Interviewer: What is the target?

Designer: SixA, a phosphohistidine phosphatase from Gammaproteobacteria. The site in question spans helices, strands and loops, with both nonpolar and polar side chains.

Interviewer: Here is the target sequence: MVRHLVRGDKVNWAIMRHGEAGRAAIDADRRLTVSGREVVVDHARRLSDTAFHPRTIVSSSLVRARETAALVRETAFPDASMLVDDALVPSGIRQGVIGLLMAQVLGAASDCAQPDILLVSHQPLIGDLVAELTGRLVSVHPGTIVGMMMDMPSEGMSSDQTNNGDSSLTWVID

And the starting design, a 66-residue minibinder: MEEDEYYTEEEFRELFRELRREYGDEADELYREFRRWFRSYFPNEDDYFLRMQFRRFVRYLRRRRF

Computed backbone of the complex, before any changes:
Amino acid sequence: MVRHLVRGDKVNWAIMRHGEAGRAAIDADRRLTVSGREVVVDHARRLSDTAFHPRTIVSSSLVRARETAALVRETAFPDASMLVDDALVPSGIRQGVIGLLMAQVLGAASDCAQPDILLVSHQPLIGDLVAELTGRLVSVHPGTIVGMMMDMPSEGMSSDQTNNGDSSLTWVID
Amino acid sequence: MEEDEYYTEEEFRELFRELRREYGDEADELYREFRRWFRSYFPNEDDYFLRMQFRRFVRYLRRRRF
Repeated sequence: MVRHLVRGDKVNWAIMRHGEAGRAAIDADRRLTVSGREVVVDHARRLSDTAFHPRTIVSSSLVRARETAALVRETAFPDASMLVDDALVPSGIRQGVIGLLMAQVLGAASDCAQPDILLVSHQPLIGDLVAELTGRLVSVHPGTIVGMMMDMPSEGMSSDQTNNGDSSLTWVID
Repeated sequence: MEEDEYYTEEEFRELFRELRREYGDEADELYREFRRWFRSYFPNEDDYFLRMQFRRFVRYLRRRRF
């Protein structure tokens, strides 16, 4: 099942900030506003017009992120799997997000030719991660989706002392 | 610091033992590939943190199989 764990090909992925959320007594329970839901639906439709087709959508456990992921799935990618992972919560760290991404890619390699993955998360984690991986500063508003491409190192690549892994920013939906 | 992120060698050995039970020799291959890929982006991250990330990965594999 998990044969062919390493591919020399590039992986398309994206990370999305949840839609605008309202107030609640407990921060974790804040739900999307009406306008926040409208923006997420609009962005999901625009995303469906691109070549990016996520087979997996992973969201933070917070209600606003789960609602965002559900709307994207309903609107544009009804066949996508939905998962929840705490690497994506506001207190998450950049290395945890990348570890999650690698886990999804490696876990899908035997049964998926192109495992495009969408992550739904929060600021400032998204902006910090994009800057670290690409050197680019991107404005990340509620509902913004940042598309990226990362390299999968192939077997036998041992001459690189710093990194073979490049990530480049490919598109932004804002 | 070490109290907040403690992860024993024993805990990792137990995880790997279970993984080898389920995947045989592929367990070692899986760890080597995850480690290589992770270090291509974070070359200076220590093994403790890498093992914590690998544990998350193993949990995903098990969830998808069971």

Designer: All structures and binding changes here are computational predictions, not observations.

Interviewer: Is binding gained or reduced when the binder takes E29M, F34N, F57E and R63L?

Designer: Reduced, by prediction. Neither design is placed reliably on the target, so contacts cannot explain it. The start remains the running best.

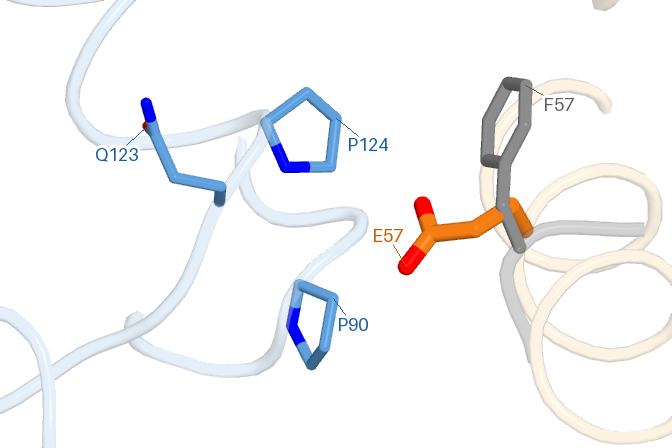
F57E near target P90, Q123 and P124, old binder overlaid on the new pose, with the old side chain gray, the new orange and target residues blue. These views use one predicted model apiece and draw its polar contacts as dashes; some don't hold up in repeat predictions, and the text doesn't count them.

Interviewer: Is the Y41W, Y60N, R63E, R64L mutant a gain or a loss?

Designer: Seemingly neither; a predicted wash. These changes in helices 2 and 3 leave the docking uncertain and are dropped.

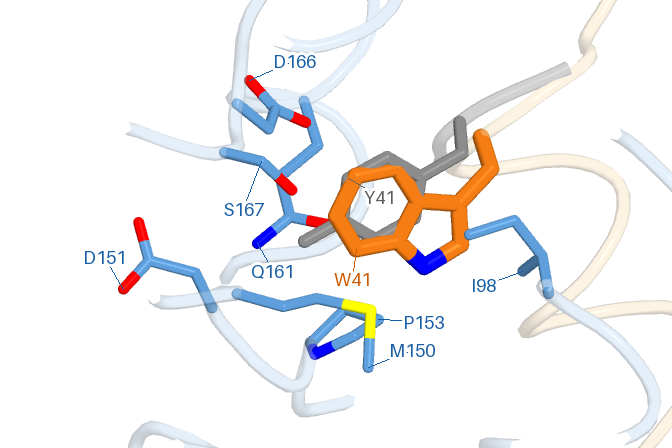
Y41W near target I98, M150, D151 and P153.

Interviewer: Suppose I introduce Y60F. What happens to binding?

Designer: Predicted binding stays put. Removing this hydroxyl from helix 3 settles no pose, so the start stands.

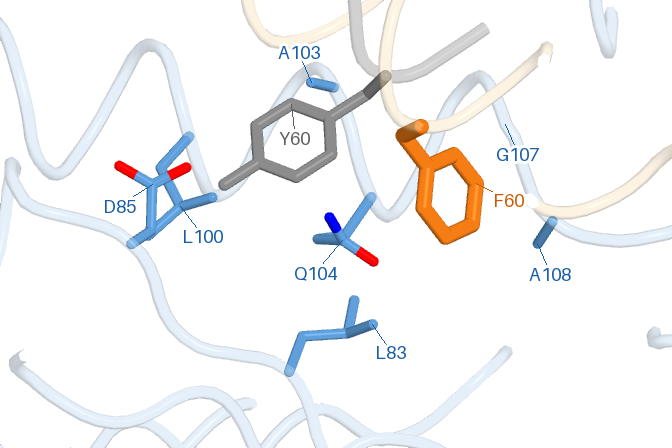
Y60F near target L83, L100 and A103.

Interviewer: Does the R36P, R64K mutant bind better or worse than the running best?

Designer: Worse; computed binding drops. Proline may disrupt helix 2, but there is no trustworthy interface to inspect.

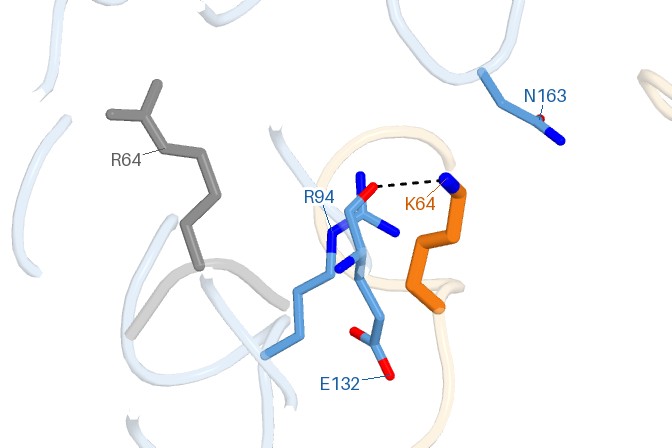
R64K near target R94, E132 and N163, old binder overlaid on the new pose.

Interviewer: Does S40G with R64Y outperform the running best?

Designer: No, they are predicted to perform alike. The binder's placement remains unresolved, and neither mutation is kept.

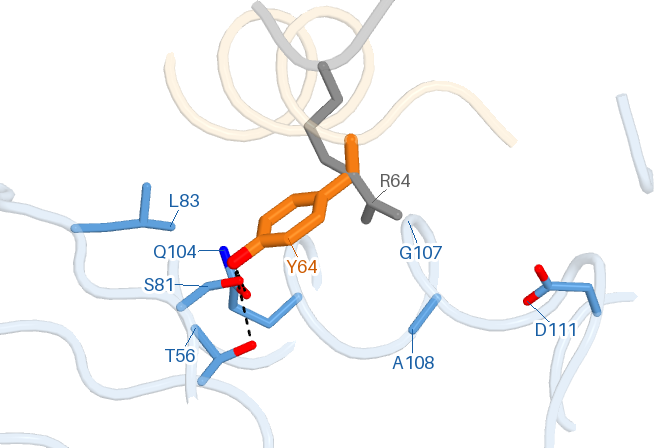
R64Y near target T56, L83 and Q104.

Interviewer: If the running best acquires E29K, F34R, F38L and R64L, which way does binding move?

Designer: Downward, the prediction says. Losing two aromatic rings might destabilize helix 2, though no dependable contacts support an explanation.

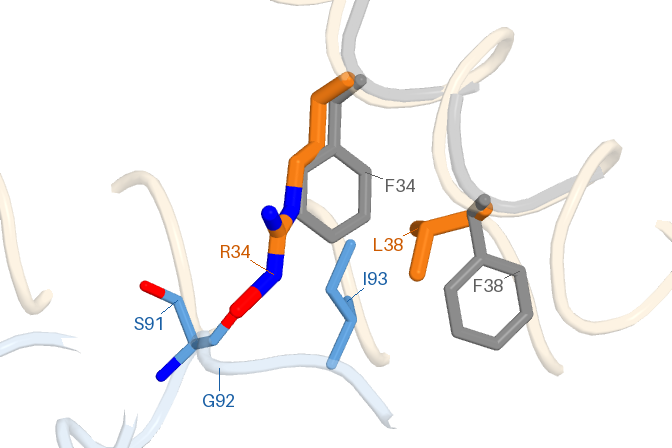
F34R and F38L near target S91, G92 and I93, old binder overlaid on the new pose.

Interviewer: Is binding gained or reduced with S40Y, E45D, F57M and Y60F?

Designer: Gained, in the model, making this the running best. A credible pose appears. Binder Y40 lies against target D151, P153, M157 and G165, with a backbone-to-backbone hydrogen bond to G165. In the binder's loop, D45 hydrogen-bonds to target Q95. On helix 3, M57 meets target A103 and L106, while F60 meets target L83, A103 and Q104. Burying nonpolar surface plausibly helps, but no single mutation earns the credit; Y60F alone is neutral.

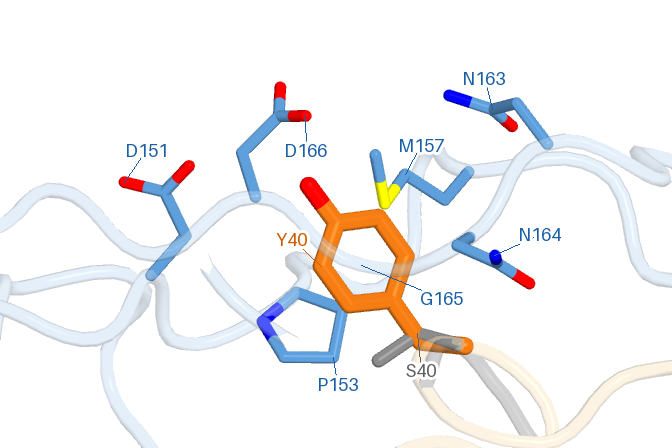
S40Y near target D151, P153, M157 and G165.

Interviewer: Is R64L by itself a gain or a loss?

Designer: A predicted gain, and it carries forward. The arginine only grazes target L83, whereas leucine rests against both L83 and A103, probably suiting that nonpolar patch better than a charge. Binder E26 and R36 gain hydrogen bonds to the target backbone, though binder Q53 and M57 lose some packing. The earlier mutants containing R64L show no benefit, perhaps because they lack a settled pose.

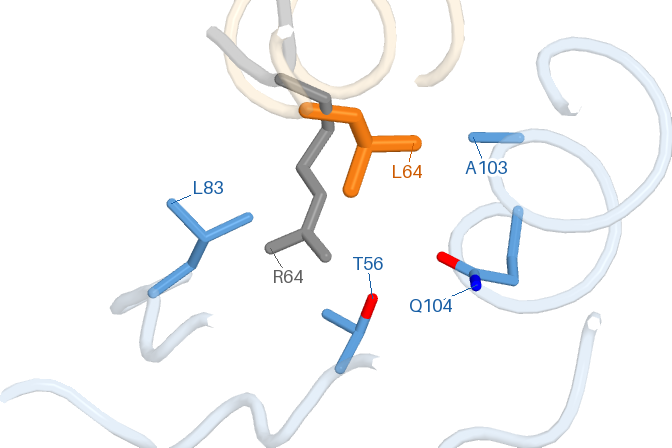
R64L near target L83, A103 and Q104, old binder overlaid on the new pose.

Interviewer: What happens if I introduce F42M and F66Y?

Designer: Modelled binding decreases. At binder loop position 42, methionine touches target R94, Q95 and I98 just as phenylalanine does, while position 66 makes no lasting contact either way. A flat ring may fill that spot better. Hydrogen bonds from binder E29 to target H4 and binder R36 to target S154 also disappear.

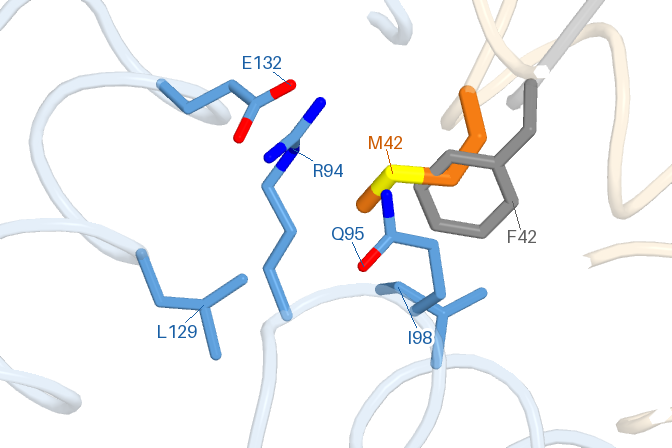
F42M near target R94, Q95 and I98.

Interviewer: Does the Y40R, L64R mutant bind better or worse?

Designer: Far worse; predicted binding drops sharply, and the pose becomes unreliable. Binder Y40 packs against target D151, P153 and T162 in the running best, and L64 against target L83 and A103. Putting charges at both positions probably undermines two separate patches.

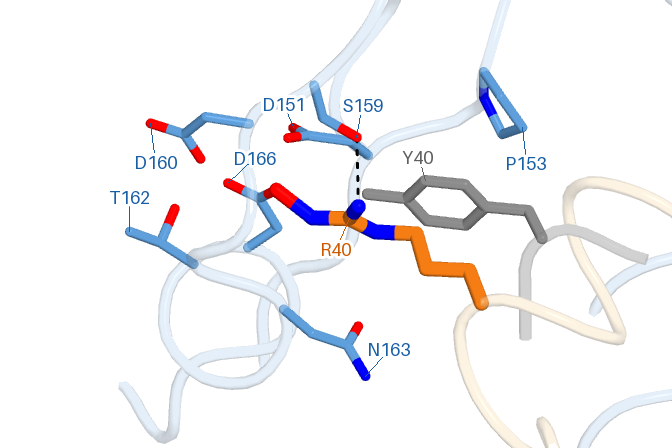
Y40R near target D151, P153 and T162.

Interviewer: Does R63Q outperform the running best?

Designer: No, it is predicted to underperform. Binder R63 forms a salt bridge with target D85 and a hydrogen bond to the backbone of target V84. The shorter, neutral glutamine merely leans on target L83, so losing those polar links likely explains the decline.

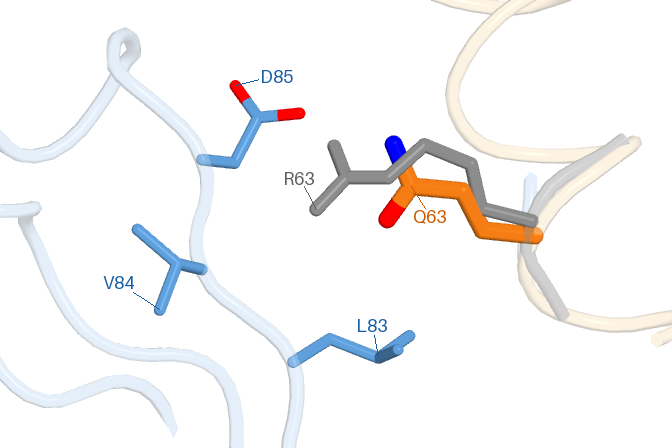
R63Q near target L83, V84 and D85.

Interviewer: With W37T and F60K, which direction would binding move?

Designer: Downward, by prediction. Binder W37 covers target M102, V105, M152 and P153; the smaller threonine misses V105. Binder F60 covers target V58, L83, D85, L100 and A103; lysine keeps A103 and forms a salt bridge with D85, while binder R63 loses its own. The new charge pair apparently cannot repay the lost contacts.

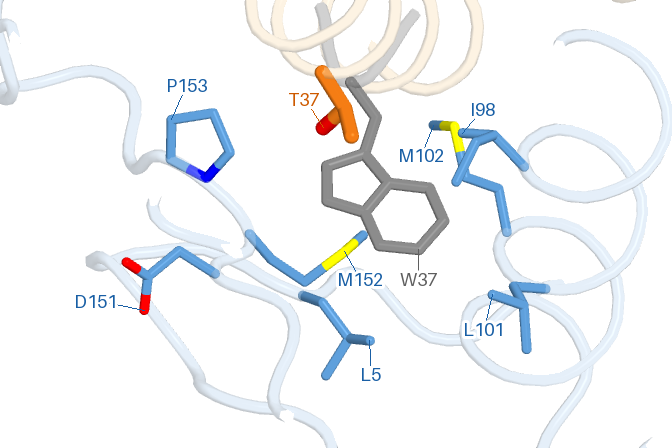
W37T near target M102, M152 and P153.

Interviewer: Is binding gained or reduced with Y23E, F34G, Y40L and F60M?

Designer: Greatly reduced in the model, with no convincing placement left. The binder gives up rings that contact the target: Y23 at target M1 and V2, F34 at target M102, and Y40 and F60 at their patches. Glycine may also loosen helix 2, but the effects cannot be separated.

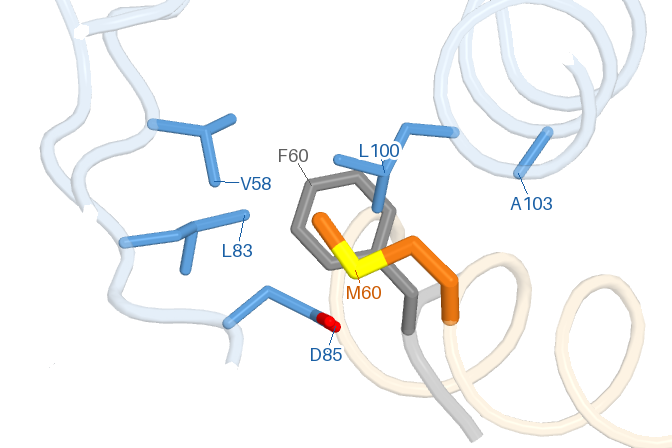
F60M near target V58, L83, L100 and A103.

Interviewer: Is the E26D, Y41R, F42L, F60K mutant a gain or a loss?

Designer: A large predicted loss, and the docking again turns uncertain. In the running best, binder E26 hydrogen-bonds to the backbone of target V2, and binder Y41 packs against target M150 and G165 while bonding to the backbone of D151. Disturbing these along with binder F42 and F60 probably removes too much support.

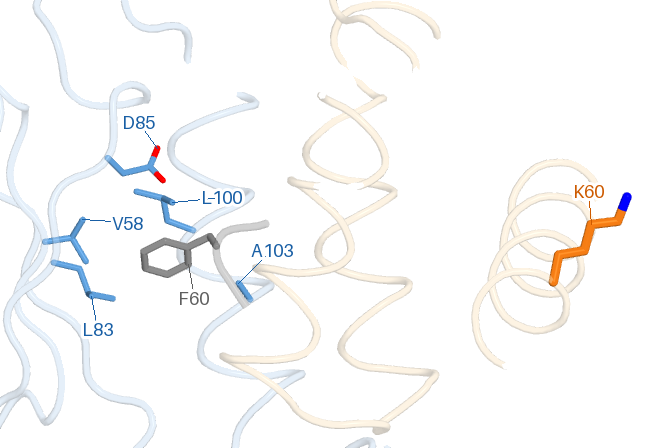
F60K near target V58, L83, D85 and L100, mutant overlaid on the earlier pose.

Interviewer: Suppose I introduce L30I, F38Y, R63Q and F66Q. What happens?

Designer: Computed binding increases, and all four join the running best. The contacts don't readily explain it. Binder position 30 loses target V2 and only brushes L106, position 38 keeps target Q95, and position 66 stays free. Binder Q63 again trades its polar links for target L83. Elsewhere, binder W37 gains target L5 and Y40 gains target S158, while L64 leaves target L83. Since R63Q alone is unfavorable, its companions presumably compensate.

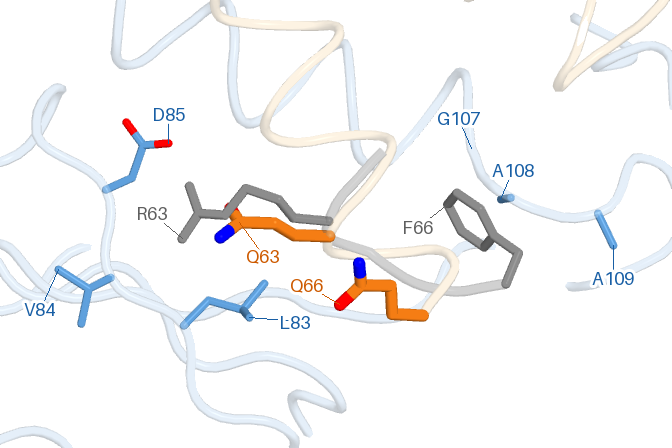
R63Q and F66Q near target L83, D85 and G107.

Interviewer: Does the E29V, W37L, Y38R, R65I mutant bind better or worse?

Designer: Much worse, by prediction, with no dependable pose. In the running best, binder W37 spans target L5, M102, V105, L106, M152 and P153, a surface leucine probably cannot cover. Still, the mutations also disturb binder E29 at target V2, Y38 at target Q95 and the glancing contacts of R65, so W37L may share the blame.

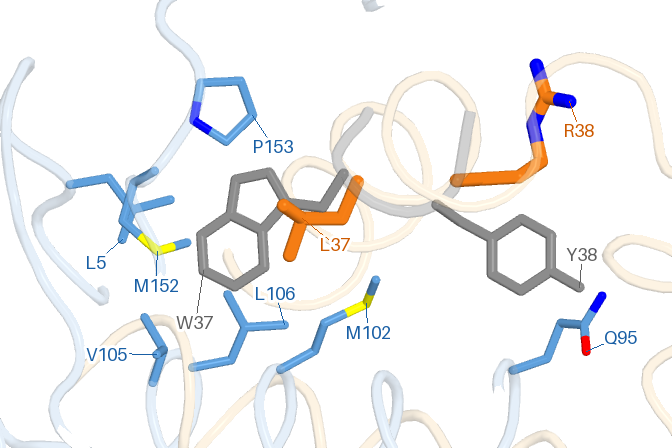
W37L and Y38R near target Q95, M102 and M152, mutant overlaid on the earlier pose.

Interviewer: Does D25E with E33A outperform the running best?

Designer: Yes, it is predicted to, and both are kept. Binder position 25 has no persistent target contact before or after. Binder E33 lies against target L106; alanine barely reaches it, and binder L61 now packs there. Removing a carboxylate beside a leucine may help, as may alanine's preference for helices, although neither mutation is isolated.

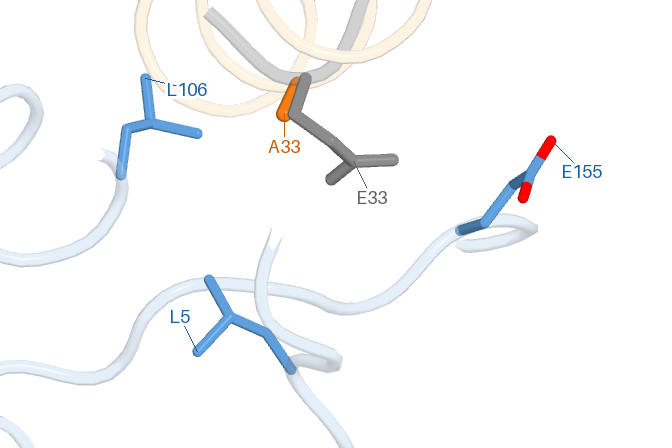
E33A near target L5, L106 and E155.

Interviewer: If the running best acquires E29A, I30Y, Q53I and M57I, where does binding go?

Designer: Downward, the model suggests. Binder position 29 loses a faint contact with target V2, Y30 meets target L106 more fully, and I53 keeps target Q95. But position 57 trades target A103 and L106 for G99, and binder R65 loses its hydrogen bond to the backbone of target L106. Branched isoleucine may lack methionine's reach.

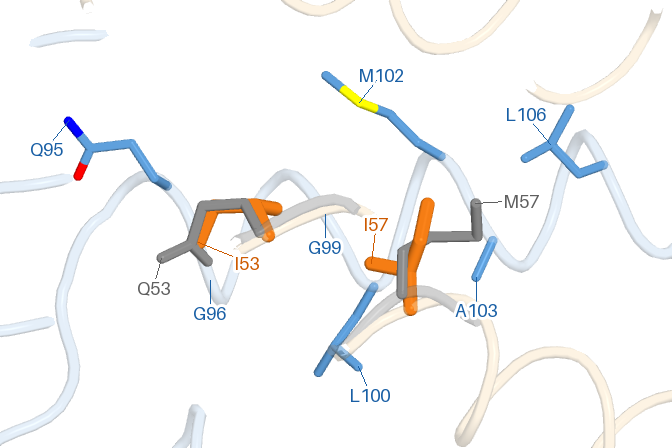
M57I and Q53I near target Q95, G99, A103 and L106.

Interviewer: Which design is best overall?

Designer: The one completed by D25E and E33A, which also carries L30I, F38Y, S40Y, E45D, F57M, Y60F, R63Q, R64L and F66Q. It is predicted to bind far better than the start, through a confidently modelled interface.

Its sequence is: MEEDEYYTEEEFRELFRELRREYGEEADEIYRAFRRWYRYYFPNDDDYFLRMQFRRMVRFLRQLRQ

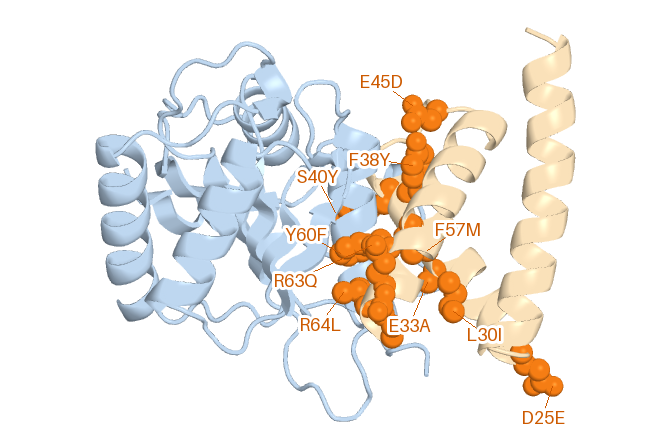
The final complex, with the target pale blue, the binder pale orange and side chains differing from the start as orange spheres.

Interviewer: What does this target want from a binder?

Designer: The predictions favor aromatic side chains along helix 2: F34 and W37 around target M102, Y40 against target P153, and Y41 against target L133 and M150. Binder R36, W37 and Y41 add hydrogen bonds to the backbone of the target loop from D151 to S154. In the binder's own loop, the favored residues are an aromatic F42 by target I98 and a polar D45 bonding to target Q95.

On helix 3, they favor nonpolar M57, F60, L61 and L64 over the patch formed by target V58, L83, L100, A103 and L106. A small residue seems suitable at binder position 33, and arginine at 63, paired with target D85, is helpful but dispensable. They argue against shrinking the interface aromatics or placing positive charges at binder positions 38, 40, 41, 60 and 64, though most of that evidence comes from combined mutations.